The starting design is an antibody Fv, a pair of heavy and light variable domains, modelled against the DNA repair protein RadC from Sphingobium.

Target sequence, which may be a single domain of the protein: MEGVFNLFTGLRHERIHFLFFDERGEARGNLYFDGCINAAQFDLALVLRSALLRDASSIVVAHNHPGGRPEPSSADVASTLRIIEACKMVGISCSDHLIVAAHNIFSFREQGLM

Starting design: VH: QVQLQQSGPGLVKPSGTLSLTCAVSGASVSDTFLWSWVRQSPGRGLEWIGGIYNDGETYYSPSLKSRVTMSVDQPKNQFSLHLTSVTAADTAVYYCARIKALGEYWGQGTLVTVSS VL: DIQLTQSPSSLSVSVGDRVTITCRASQAINSGLAWYQQKPGKAPKLLLYAVSILQSGVPSRFSGSGSGTDFTLTISSLQPEDFATYYCQHRNRVFFFGGGTKVEIK

Modelled complex:
């Protein structure tokens, strides 16, 4: 997962990436938005359309906490659950959500949160 | 409303196989959640046995890994635990659970006794 | 393997007391620390996850803190329904429970 750190190198603000993968685990691109992960800061419909157009079967969400800790906020958890449900409705799996803070990663999947 | 209903025998002979099933209603085992088994005994307290995701990926407790198997039966909407070569040390109350940040759900528990 | 040592193993307290329970990990761990409450004859109930995030429906008198090897659960003012056994749990693909702390009426 060292590549995940590169997504956020040098940033002093929050950014959220949606990483697209096909059923063989091959990368199908990504889409990102600047700002907090709450639903008002990114266009979930655009994410799902982009995933479908790229023939993705799964999405990994990644965002950063600049100068903060890797633990999710309550808003991060709520937004993640909304993303999971939206993906499910169109037949795409959300396989993980990664939070990057300095040299640390918090994985929702590894913590049993998804 | 999500509910987890446990079933399986409460008595198992030493060296036999402990087999338990958890039937899910109000949700699908195909959902991307960790479906887990936990046990509790007076001597060891709470012990996480393992979990299985809908994609078949499993995580097992290192101390039990050689004896445990878990599976998902999507048509029946169930998930199961098999623990082989049991001894008296495996006597415990066994719980199934769906682990999630919002709304963990647990079965009611099944006492399994390993005795001749 | 991660070993979690809870202290104390039991304590006798009165309603209204501030209660602090500690969980020490055998090596530094990430944010994957949860707290459970269990009453006799019942399944465990999740209170907190990711060190300090309160599960929905859990009263705000419960709080969690810590990092590295040392973590705490605090009940700011104990209520009658809080007499129970409390467990910490580490989560990182495989999960480990602490030995438990029984909170009893004085």
């Amino acid at each position: 997962m060292e590549g995940v750190f590169n997504l956020f190198t040098g940033l002093r603000h929050e950014r959220i990436h949606f990483l697209f993968f096909d059923e063989r685990g091959e990368a199908r691109g990504n889409l990102y938005f600047d700002g907090c992960i709450n639903a008002a800061q990114f266009d979930l419909a655009l994410v799902l359309r982009s995933a479908l157009l790229r023939d993705a079967s799964s999405i990994v969400v990644a965002h950063n906490h600049p100068g903060g800790r890797p633990e999710p906020s309550s808003a991060d958890v709520a937004s993640t659950l909304r993303i999971i449900e939206a993906c499910k409705m169109v037949g795409i799996s959300c396989s993980d959500h990664l939070i990057v803070a300095a040299h640390n990663i918090f994985s929702f999947r590894e913590q049993g949160l998804m | 409303q999500v509910q987890l209903q446990q079933s399986g025998p409460g008595l198992v002979k030493p060296s036999g196989t402990l087999s338990l099933t958890c039937a899910v209603s109000g949700a699908s085992v195909s959902d991307t959640f960790l479906w887990s088994w936990v046990r509790q005994s007076p001597g060891r307290g709470l012990e996480w046995i393992g979990g299985i995701y809908n994609d078949g990926e499993t995580y097992y407790s290192p101390s039990l890994k050689s004896r445990v198997t878990m599976s998902v039966d999507q048509p029946k909407n169930q998930f199961s635990l098999h623990l082989t070569s049991v001894t008296a040390a495996d006597t415990a109350v066994y719980y199934c659970a769906r682990i999630k940040a919002l709304g963990e759900y647990w079965g009611q528990g099944t006492l399994v006794t390993v005795s001749s | 393997d991660i070993q979690l040592t809870q202290s104390p193993s039991s304590l006798s307290v009165s309603v209204g007391d501030r209660v602090t329970i500690t969980c020490r990990a055998s090596q530094a761990i990430n944010s994957g620390l949860a707290w459970y409450q269990q009453k006799p004859g019942k399944a465990p109930k999740l209170l907190l996850y990711a060190v300090s995030i309160l599960q929905s429906g859990v009263p705000s008198r419960f709080s969690g803190s810590g990092s590295g090897t040392d973590f705490t659960l605090t009940i700011s003012s104990l209520q009658p329904e809080d007499f129970a056994t409390y467990y910490c749990q580490h989560r990182n693909r495989v999960f480990f429970f602490g030995g438990g702390t029984k909170v009893e009426i004085k």

Every binding outcome here comes from assessing a predicted structure, so both structures and outcomes are computed, not measured. Numbering is sequential along each chain and follows no antibody scheme.

In the starting model, heavy Tyr53 lies against target Arg109 and hydrogen-bonds to the target backbone at Arg109 and Met114. Heavy Asp55 and Glu57 form salt bridges with the same arginine, and heavy Asp31 pairs with target Lys88. From CDR-H3, heavy Ile99, Ala101 and Leu102 meet target Gly112, Leu113 and Leu81, respectively. The light chain covers target Glu71, Pro72, Val77, Phe106 and Leu113, while its CDR-L3 hydrogen-bonds to target Glu110 and Gln111.

Each variant is made from, and compared with, the parent sequence, meaning the best design up to that point.

## Variant 1: light Asn92Arg

Light Asn92, in CDR-L3, only grazes target Glu110. Replacing it with arginine is predicted to diminish binding, and the change is dropped. The variant yields no reliable model of the complex, so contacts cannot explain the loss, but a nearby glutamate is evidently not enough to make arginine a good choice.

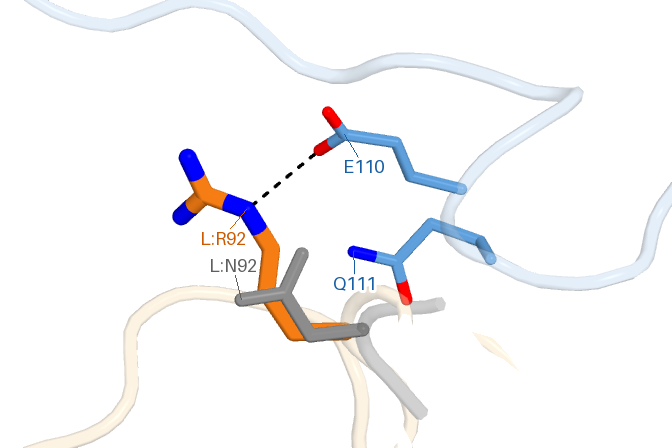
Light Asn92Arg beside target Glu110 and Gln111, with the old side chain in gray, the new one in orange and target residues in blue. In every panel, a dashed line is a polar contact in that particular model; the discussion ignores those that don't recur across predictions.

## Variant 2: light Ile53Arg

Arginine replaces light Ile53, a CDR-L2 residue resting on target Pro72. The change is predicted to boost binding and enters the parent sequence.

The arginine hydrogen-bonds to the backbone of target Pro72. Elsewhere, heavy Thr32 and Phe33 reach target Ile84, and heavy Thr32 bonds to the backbone of target Cys94, while light Arg91 loses the bond from its own backbone to target Gln111. A flexible side chain may suit this loop of the target better than a branched one, although the distant adjustments could also contribute.

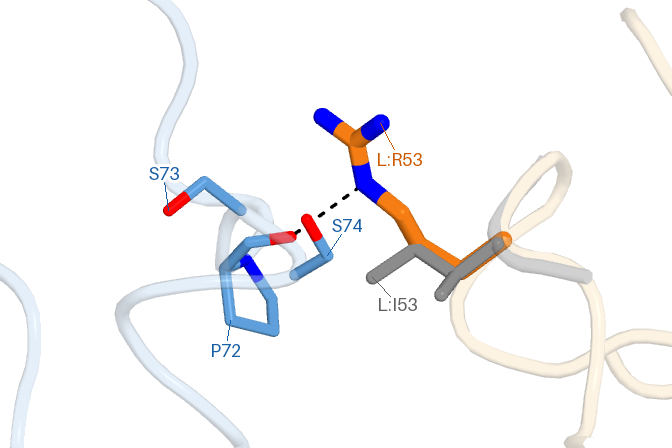
Light Ile53Arg with target Pro72, Ser73 and Ser74.

## Variant 3: heavy Lys100Asp

This change reverses the charge at heavy Lys100 in CDR-H3, which has only marginal contact with target Leu81, Gly112 and Leu113. It is predicted to be helpful and is carried forward.

The aspartate settles against target Leu113, and light Phe95 gains contact with target Gln111. Heavy Thr32 and Phe33 leave target Ile84, and heavy Ile99 leaves target Gly112. A plausible reading is that the long, positively charged lysine fits poorly beside this largely nonpolar patch.

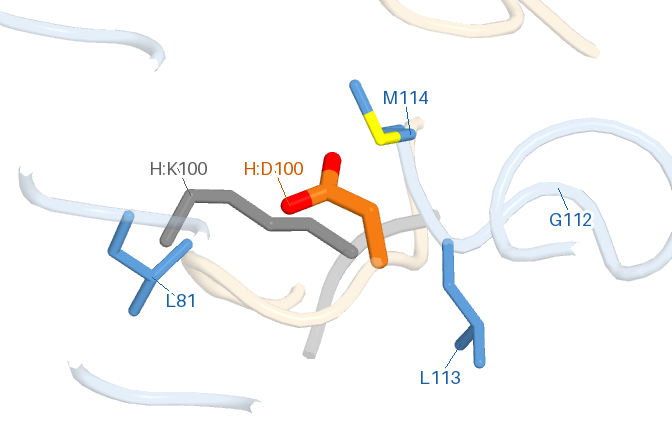
Heavy Lys100Asp with target Leu81, Gly112, Leu113 and Met114.

## Variant 4: light Arg53Gln

Light Arg53, here changed to glutamine, bonds to the backbone of target Pro72 and lies along target Ser73 and Ser74. Predicted binding is essentially unchanged, so arginine stays. Glutamine merely brushes target Pro72 and Ser73, which suggests that neither the positive charge nor the backbone hydrogen bond is needed for the earlier gain over isoleucine.

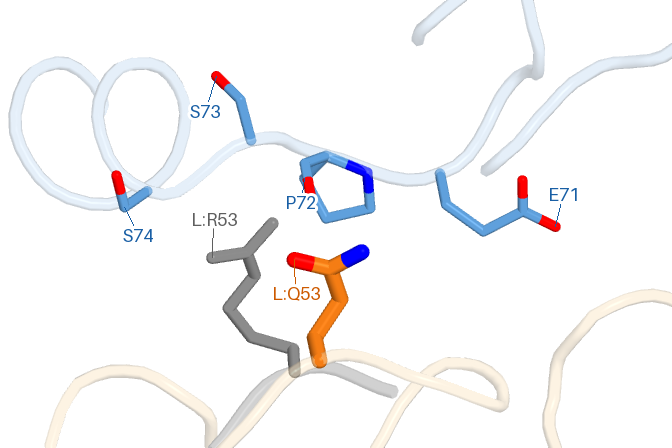
Light Arg53Gln with target Glu71, Pro72, Ser73 and Ser74.

## Variant 5: heavy Leu102Phe

In CDR-H3, heavy Leu102 contacts target Leu81. Phenylalanine in its place is predicted to boost binding, and this variant becomes the parent sequence.

The ring keeps target Leu81 and extends to Val77, Thr80, Ile84, Phe108 and Met114. Heavy Asp31 also closes in on target Lys88 and light Asn92 on target Glu110, while heavy Ala101 loses its packing against target Leu113. The larger side chain probably fills a hydrophobic hollow that leucine only partly occupies, burying more nonpolar surface.

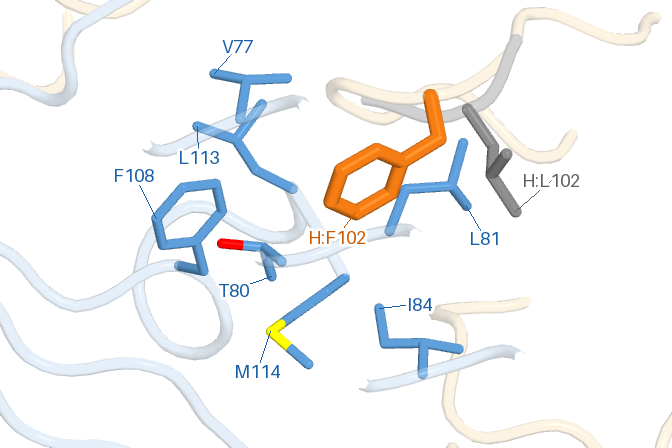
Heavy Leu102Phe among target Val77, Thr80, Leu81, Ile84, Phe108, Leu113 and Met114.

## Variant 6: light Arg53Phe

In the current parent sequence, light Arg53 touches and hydrogen-bonds to target Ser74. A change to phenylalanine is predicted to be harmless but offers no gain, and it is not kept.

The ring spreads over target Ser73, Ser74 and Val77, while heavy Phe102 loses contact with target Phe108. Since both glutamine and phenylalanine match arginine, the original benefit may owe more to removing isoleucine than to any particular new interaction.

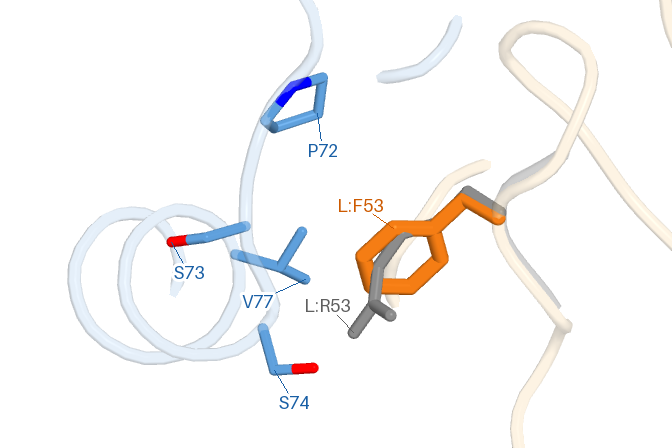
Light Arg53Phe with target Pro72, Ser73, Ser74 and Val77.

## Variant 7: light Phe95Ile

Light Phe95 in CDR-L3 leans on target Gln111 and is changed to isoleucine. The predicted effect on binding is neutral, and the parent sequence stands. Isoleucine makes no consistent contact with the target, so the ring's contact with the glutamine probably contributes little.

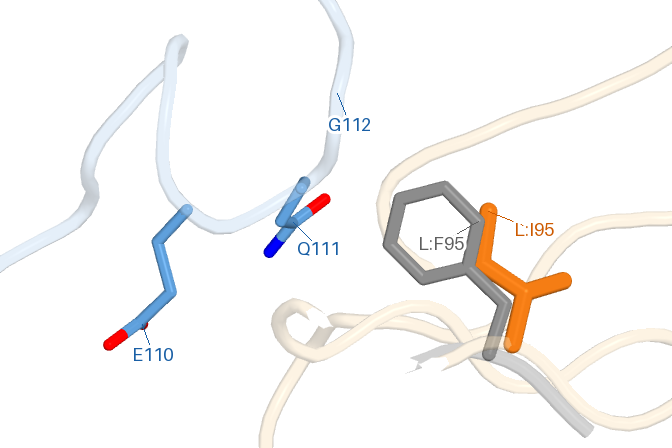
Light Phe95Ile with target Glu110, Gln111 and Gly112.

## Variant 8: light Ser31Asn

Asparagine replaces light Ser31 of CDR-L1, which touches target Glu71 and hydrogen-bonds to target Gln111. Binding is predicted to stay about level, and serine is retained.

Asparagine hydrogen-bonds to both target residues. In addition, light Asn30 bonds to target Glu110 and light Ala50 reaches target Glu71. The extra polar contacts may bring no net benefit because the groups involved must give up hydrogen bonds with water to form them.

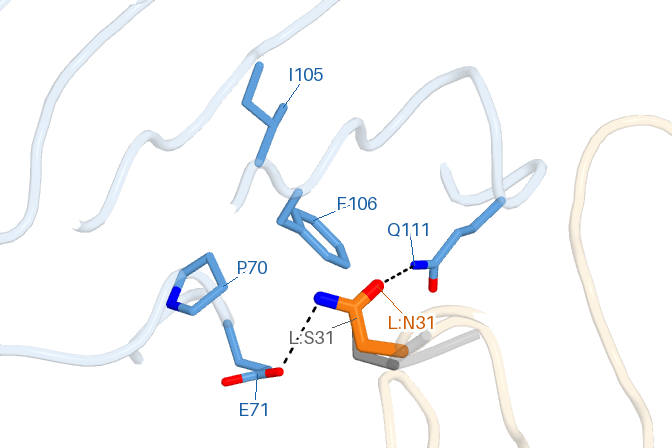
Light Ser31Asn with target Pro70, Glu71, Ile105, Phe106 and Gln111.

## Variant 9: heavy Tyr53Phe

Heavy Tyr53 in CDR-H2 lies against target Arg109 and bonds to the target backbone at Arg109 and Met114. Phenylalanine removes only its hydroxyl group. The change is predicted to diminish binding sharply and is discarded.

The ring still touches both residues, but the hydrogen bonds are gone and the Fv shifts on the target. Heavy Phe102 loses target Phe108 and Met114, and light Ser31 loses its bond to target Gln111. The hydroxyl therefore appears to hold the wider interface in register.

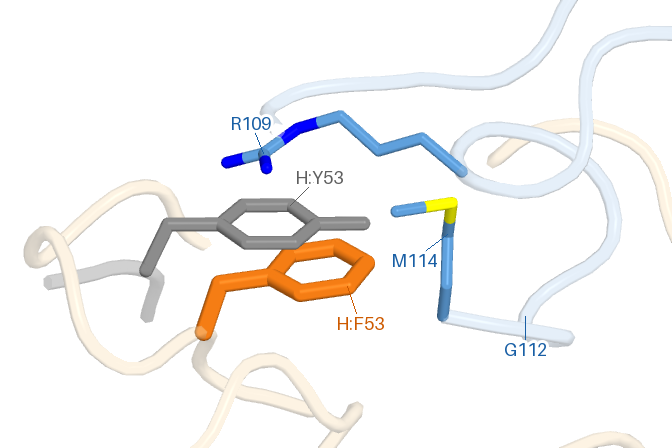
Heavy Tyr53Phe with target Arg109, Gly112 and Met114.

## Variant 10: light Ser31Thr

Threonine adds a methyl group to light Ser31, whose partners are target Glu71 and Gln111. This is predicted to be neither helpful nor harmful to binding, and it is not adopted. Threonine preserves both the contact and the hydrogen bond, presumably because it keeps the hydroxyl, although heavy Thr32 draws away from target Ser93.

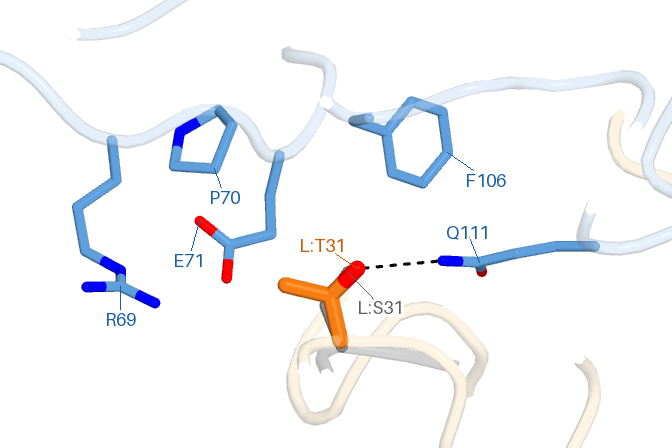
Light Ser31Thr with target Arg69, Pro70, Glu71, Phe106 and Gln111.

## Variant 11: heavy Phe102Pro

Proline replaces heavy Phe102, which sits among target Val77, Thr80, Leu81, Ile84, Phe108 and Met114. The change is predicted to be very harmful to binding, so phenylalanine remains.

The variant cannot be placed on the target with confidence. Proline removes the aromatic ring and restricts the backbone, so it may both empty the hollow and distort CDR-H3.

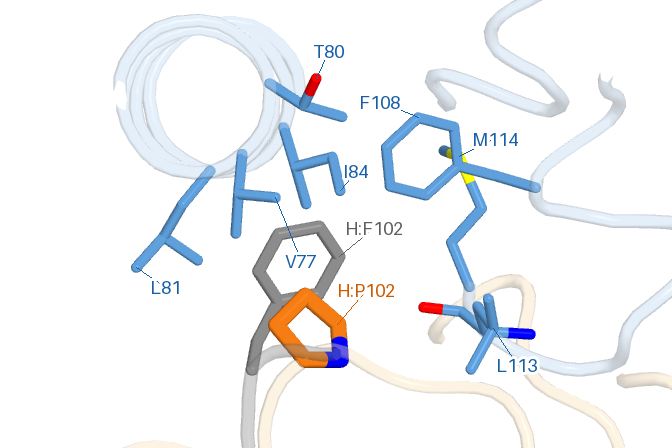
Heavy Phe102Pro, laid onto the pose of the parent sequence, with target Val77, Thr80, Leu81, Ile84, Phe108 and Met114.

## Variant 12: heavy Asp100Ser

Heavy Asp100 rests against target Leu113. With serine there, predicted binding is much the same, and aspartate is kept. Serine maintains that contact, while light Asn92 slips away from target Glu110. The advantage over lysine thus probably comes from shedding a long, positive side chain, with no requirement for a negative charge.

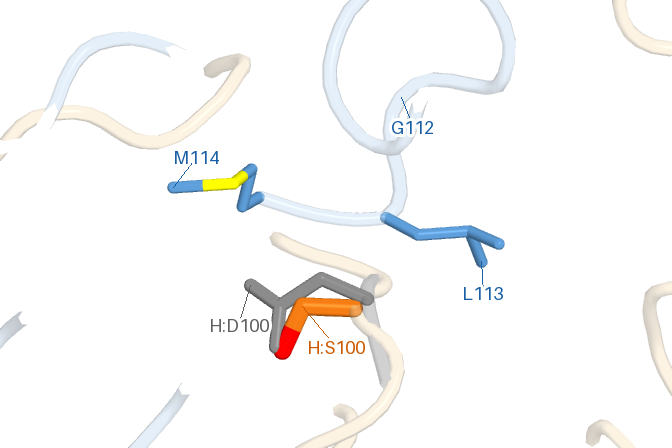
Heavy Asp100Ser with target Gly112, Leu113 and Met114.

## Variant 13: heavy Tyr53Val

Valine takes the place of heavy Tyr53, which contacts the side chain of target Arg109 and the target backbone at Arg109 and Met114. Binding is predicted to diminish greatly, and the change is rejected.

No dependable bound arrangement emerges. Valine has neither the reach nor the hydroxyl of tyrosine, and because phenylalanine also fares badly, loss of the hydrogen bonds is a likely common cause.

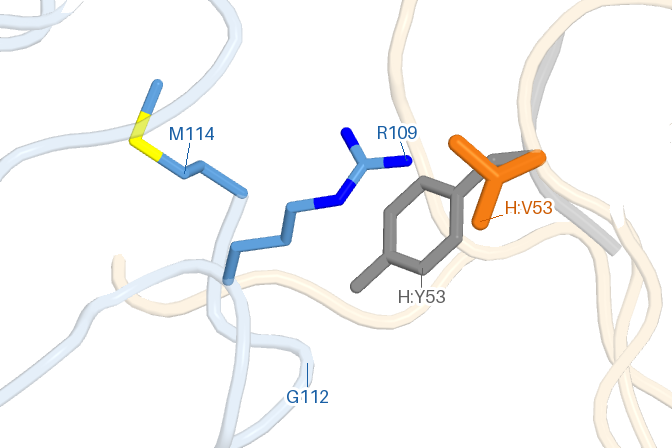
Heavy Tyr53Val, laid onto the pose of the parent sequence, with target Arg109, Gly112 and Met114.

## Variant 14: heavy Phe102Gly

Glycine removes the side chain of heavy Phe102 from the patch around target Leu81, Ile84 and Phe108. This is predicted to be harmful to binding and is not carried forward.

Only a faint contact with target Leu81 survives at this position. Packing also lapses between heavy Asp31 and target Lys88, heavy Thr32 and target Ser93, and light Asn92 and target Glu110. Together with the leucine and proline results, this supports the inference that the site rewards hydrophobic bulk.

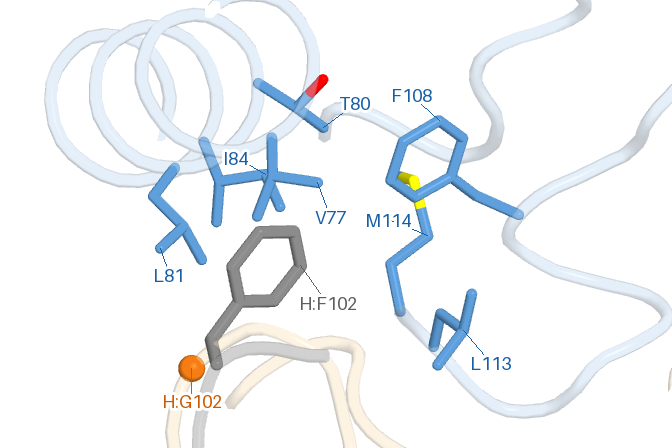
Heavy Phe102Gly among target Val77, Thr80, Leu81, Ile84, Phe108, Leu113 and Met114.

## Variant 15: light Asn92His

Light Asn92, now in contact with target Glu110, is changed to histidine. The swap is predicted to be harmless, with no boost to binding, so asparagine stays. Histidine makes the same contact, and may be compact enough to fit where the longer arginine, tried in the starting design, is disfavored.

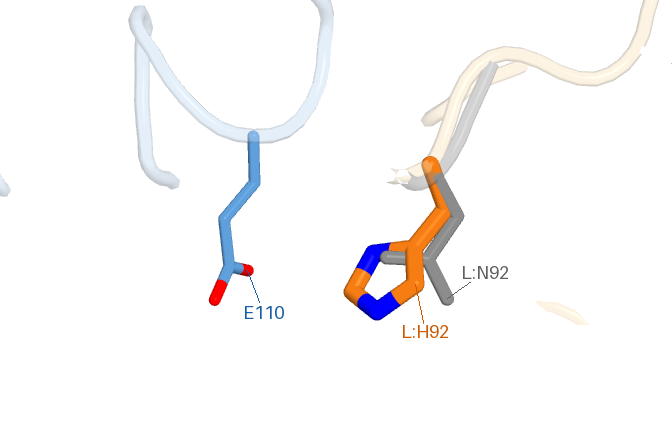
Light Asn92His with target Glu110.

## Variant 16: heavy Leu34Phe

Heavy Leu34 in CDR-H1 just skims target Gly112 and Met114. Enlarging it to phenylalanine leaves predicted binding about where it is, and leucine is retained.

The ring makes fuller contact with target Gly112. However, heavy Thr32 loses both target Ser93 and its bond to the backbone of target Cys94, and heavy Tyr53 no longer bonds to target Met114. The gain and the losses may cancel.

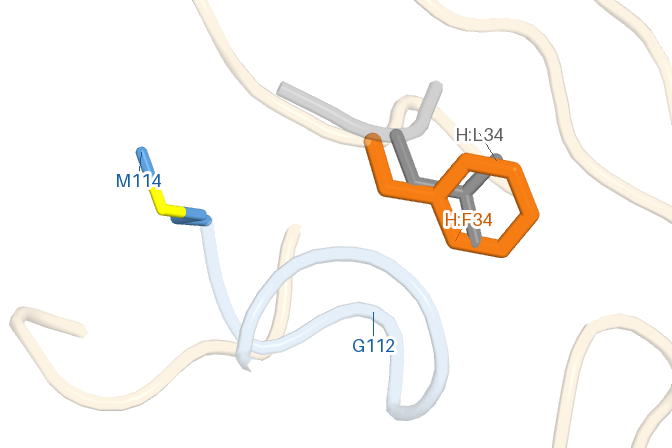
Heavy Leu34Phe with target Gly112 and Met114.

## The final design and what the target favors

The best design is variant 5, which carries light Ile53Arg + heavy Lys100Asp + heavy Leu102Phe. Together these changes are predicted to boost binding greatly over the starting design, and the interface is modelled with confidence.

Final sequence: VH: QVQLQQSGPGLVKPSGTLSLTCAVSGASVSDTFLWSWVRQSPGRGLEWIGGIYNDGETYYSPSLKSRVTMSVDQPKNQFSLHLTSVTAADTAVYYCARIDAFGEYWGQGTLVTVSS VL: DIQLTQSPSSLSVSVGDRVTITCRASQAINSGLAWYQQKPGKAPKLLLYAVSRLQSGVPSRFSGSGSGTDFTLTISSLQPEDFATYYCQHRNRVFFFGGGTKVEIK

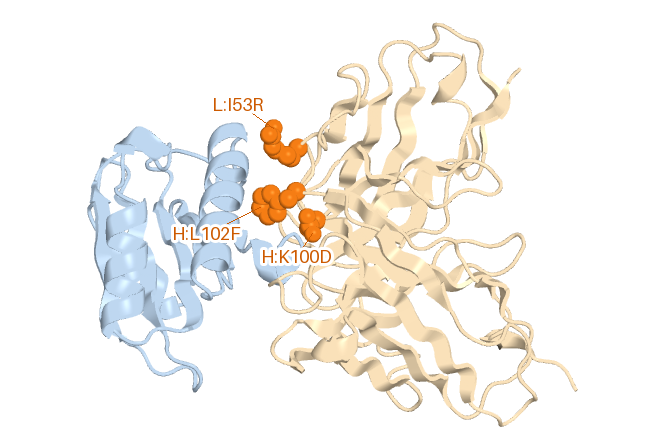
The whole final complex, with the target in pale blue, the binder in pale orange and the side chains that differ from the start as orange spheres.

The predictions favor a binder built on two aromatic anchors. Heavy position 53 calls for tyrosine, whose hydroxyl reaches the target backbone at Arg109 and Met114. Heavy position 102 calls for a large hydrophobic side chain, with phenylalanine the best tried, to fill the hollow lined by target Val77, Thr80, Leu81, Ile84, Phe108 and Met114. Around these anchors, heavy Asp55 and Glu57 form salt bridges with target Arg109, heavy Asp31 with target Lys88, and light Arg93 with target Glu110, though no variant tests these pairs directly.

The remaining preferences are looser. Heavy position 100 does well with a short polar residue, aspartate or serine, and light position 53 accepts arginine, glutamine or phenylalanine. Light position 31 tolerates serine, threonine or asparagine, and light position 92 asparagine or histidine, so additional contacts at the rim need not improve predicted binding.

The predictions weigh most strongly against removing the hydroxyl of heavy Tyr53 or placing proline at heavy position 102. They also disfavor glycine there, lysine at heavy position 100, isoleucine at light position 53 and arginine at light position 92.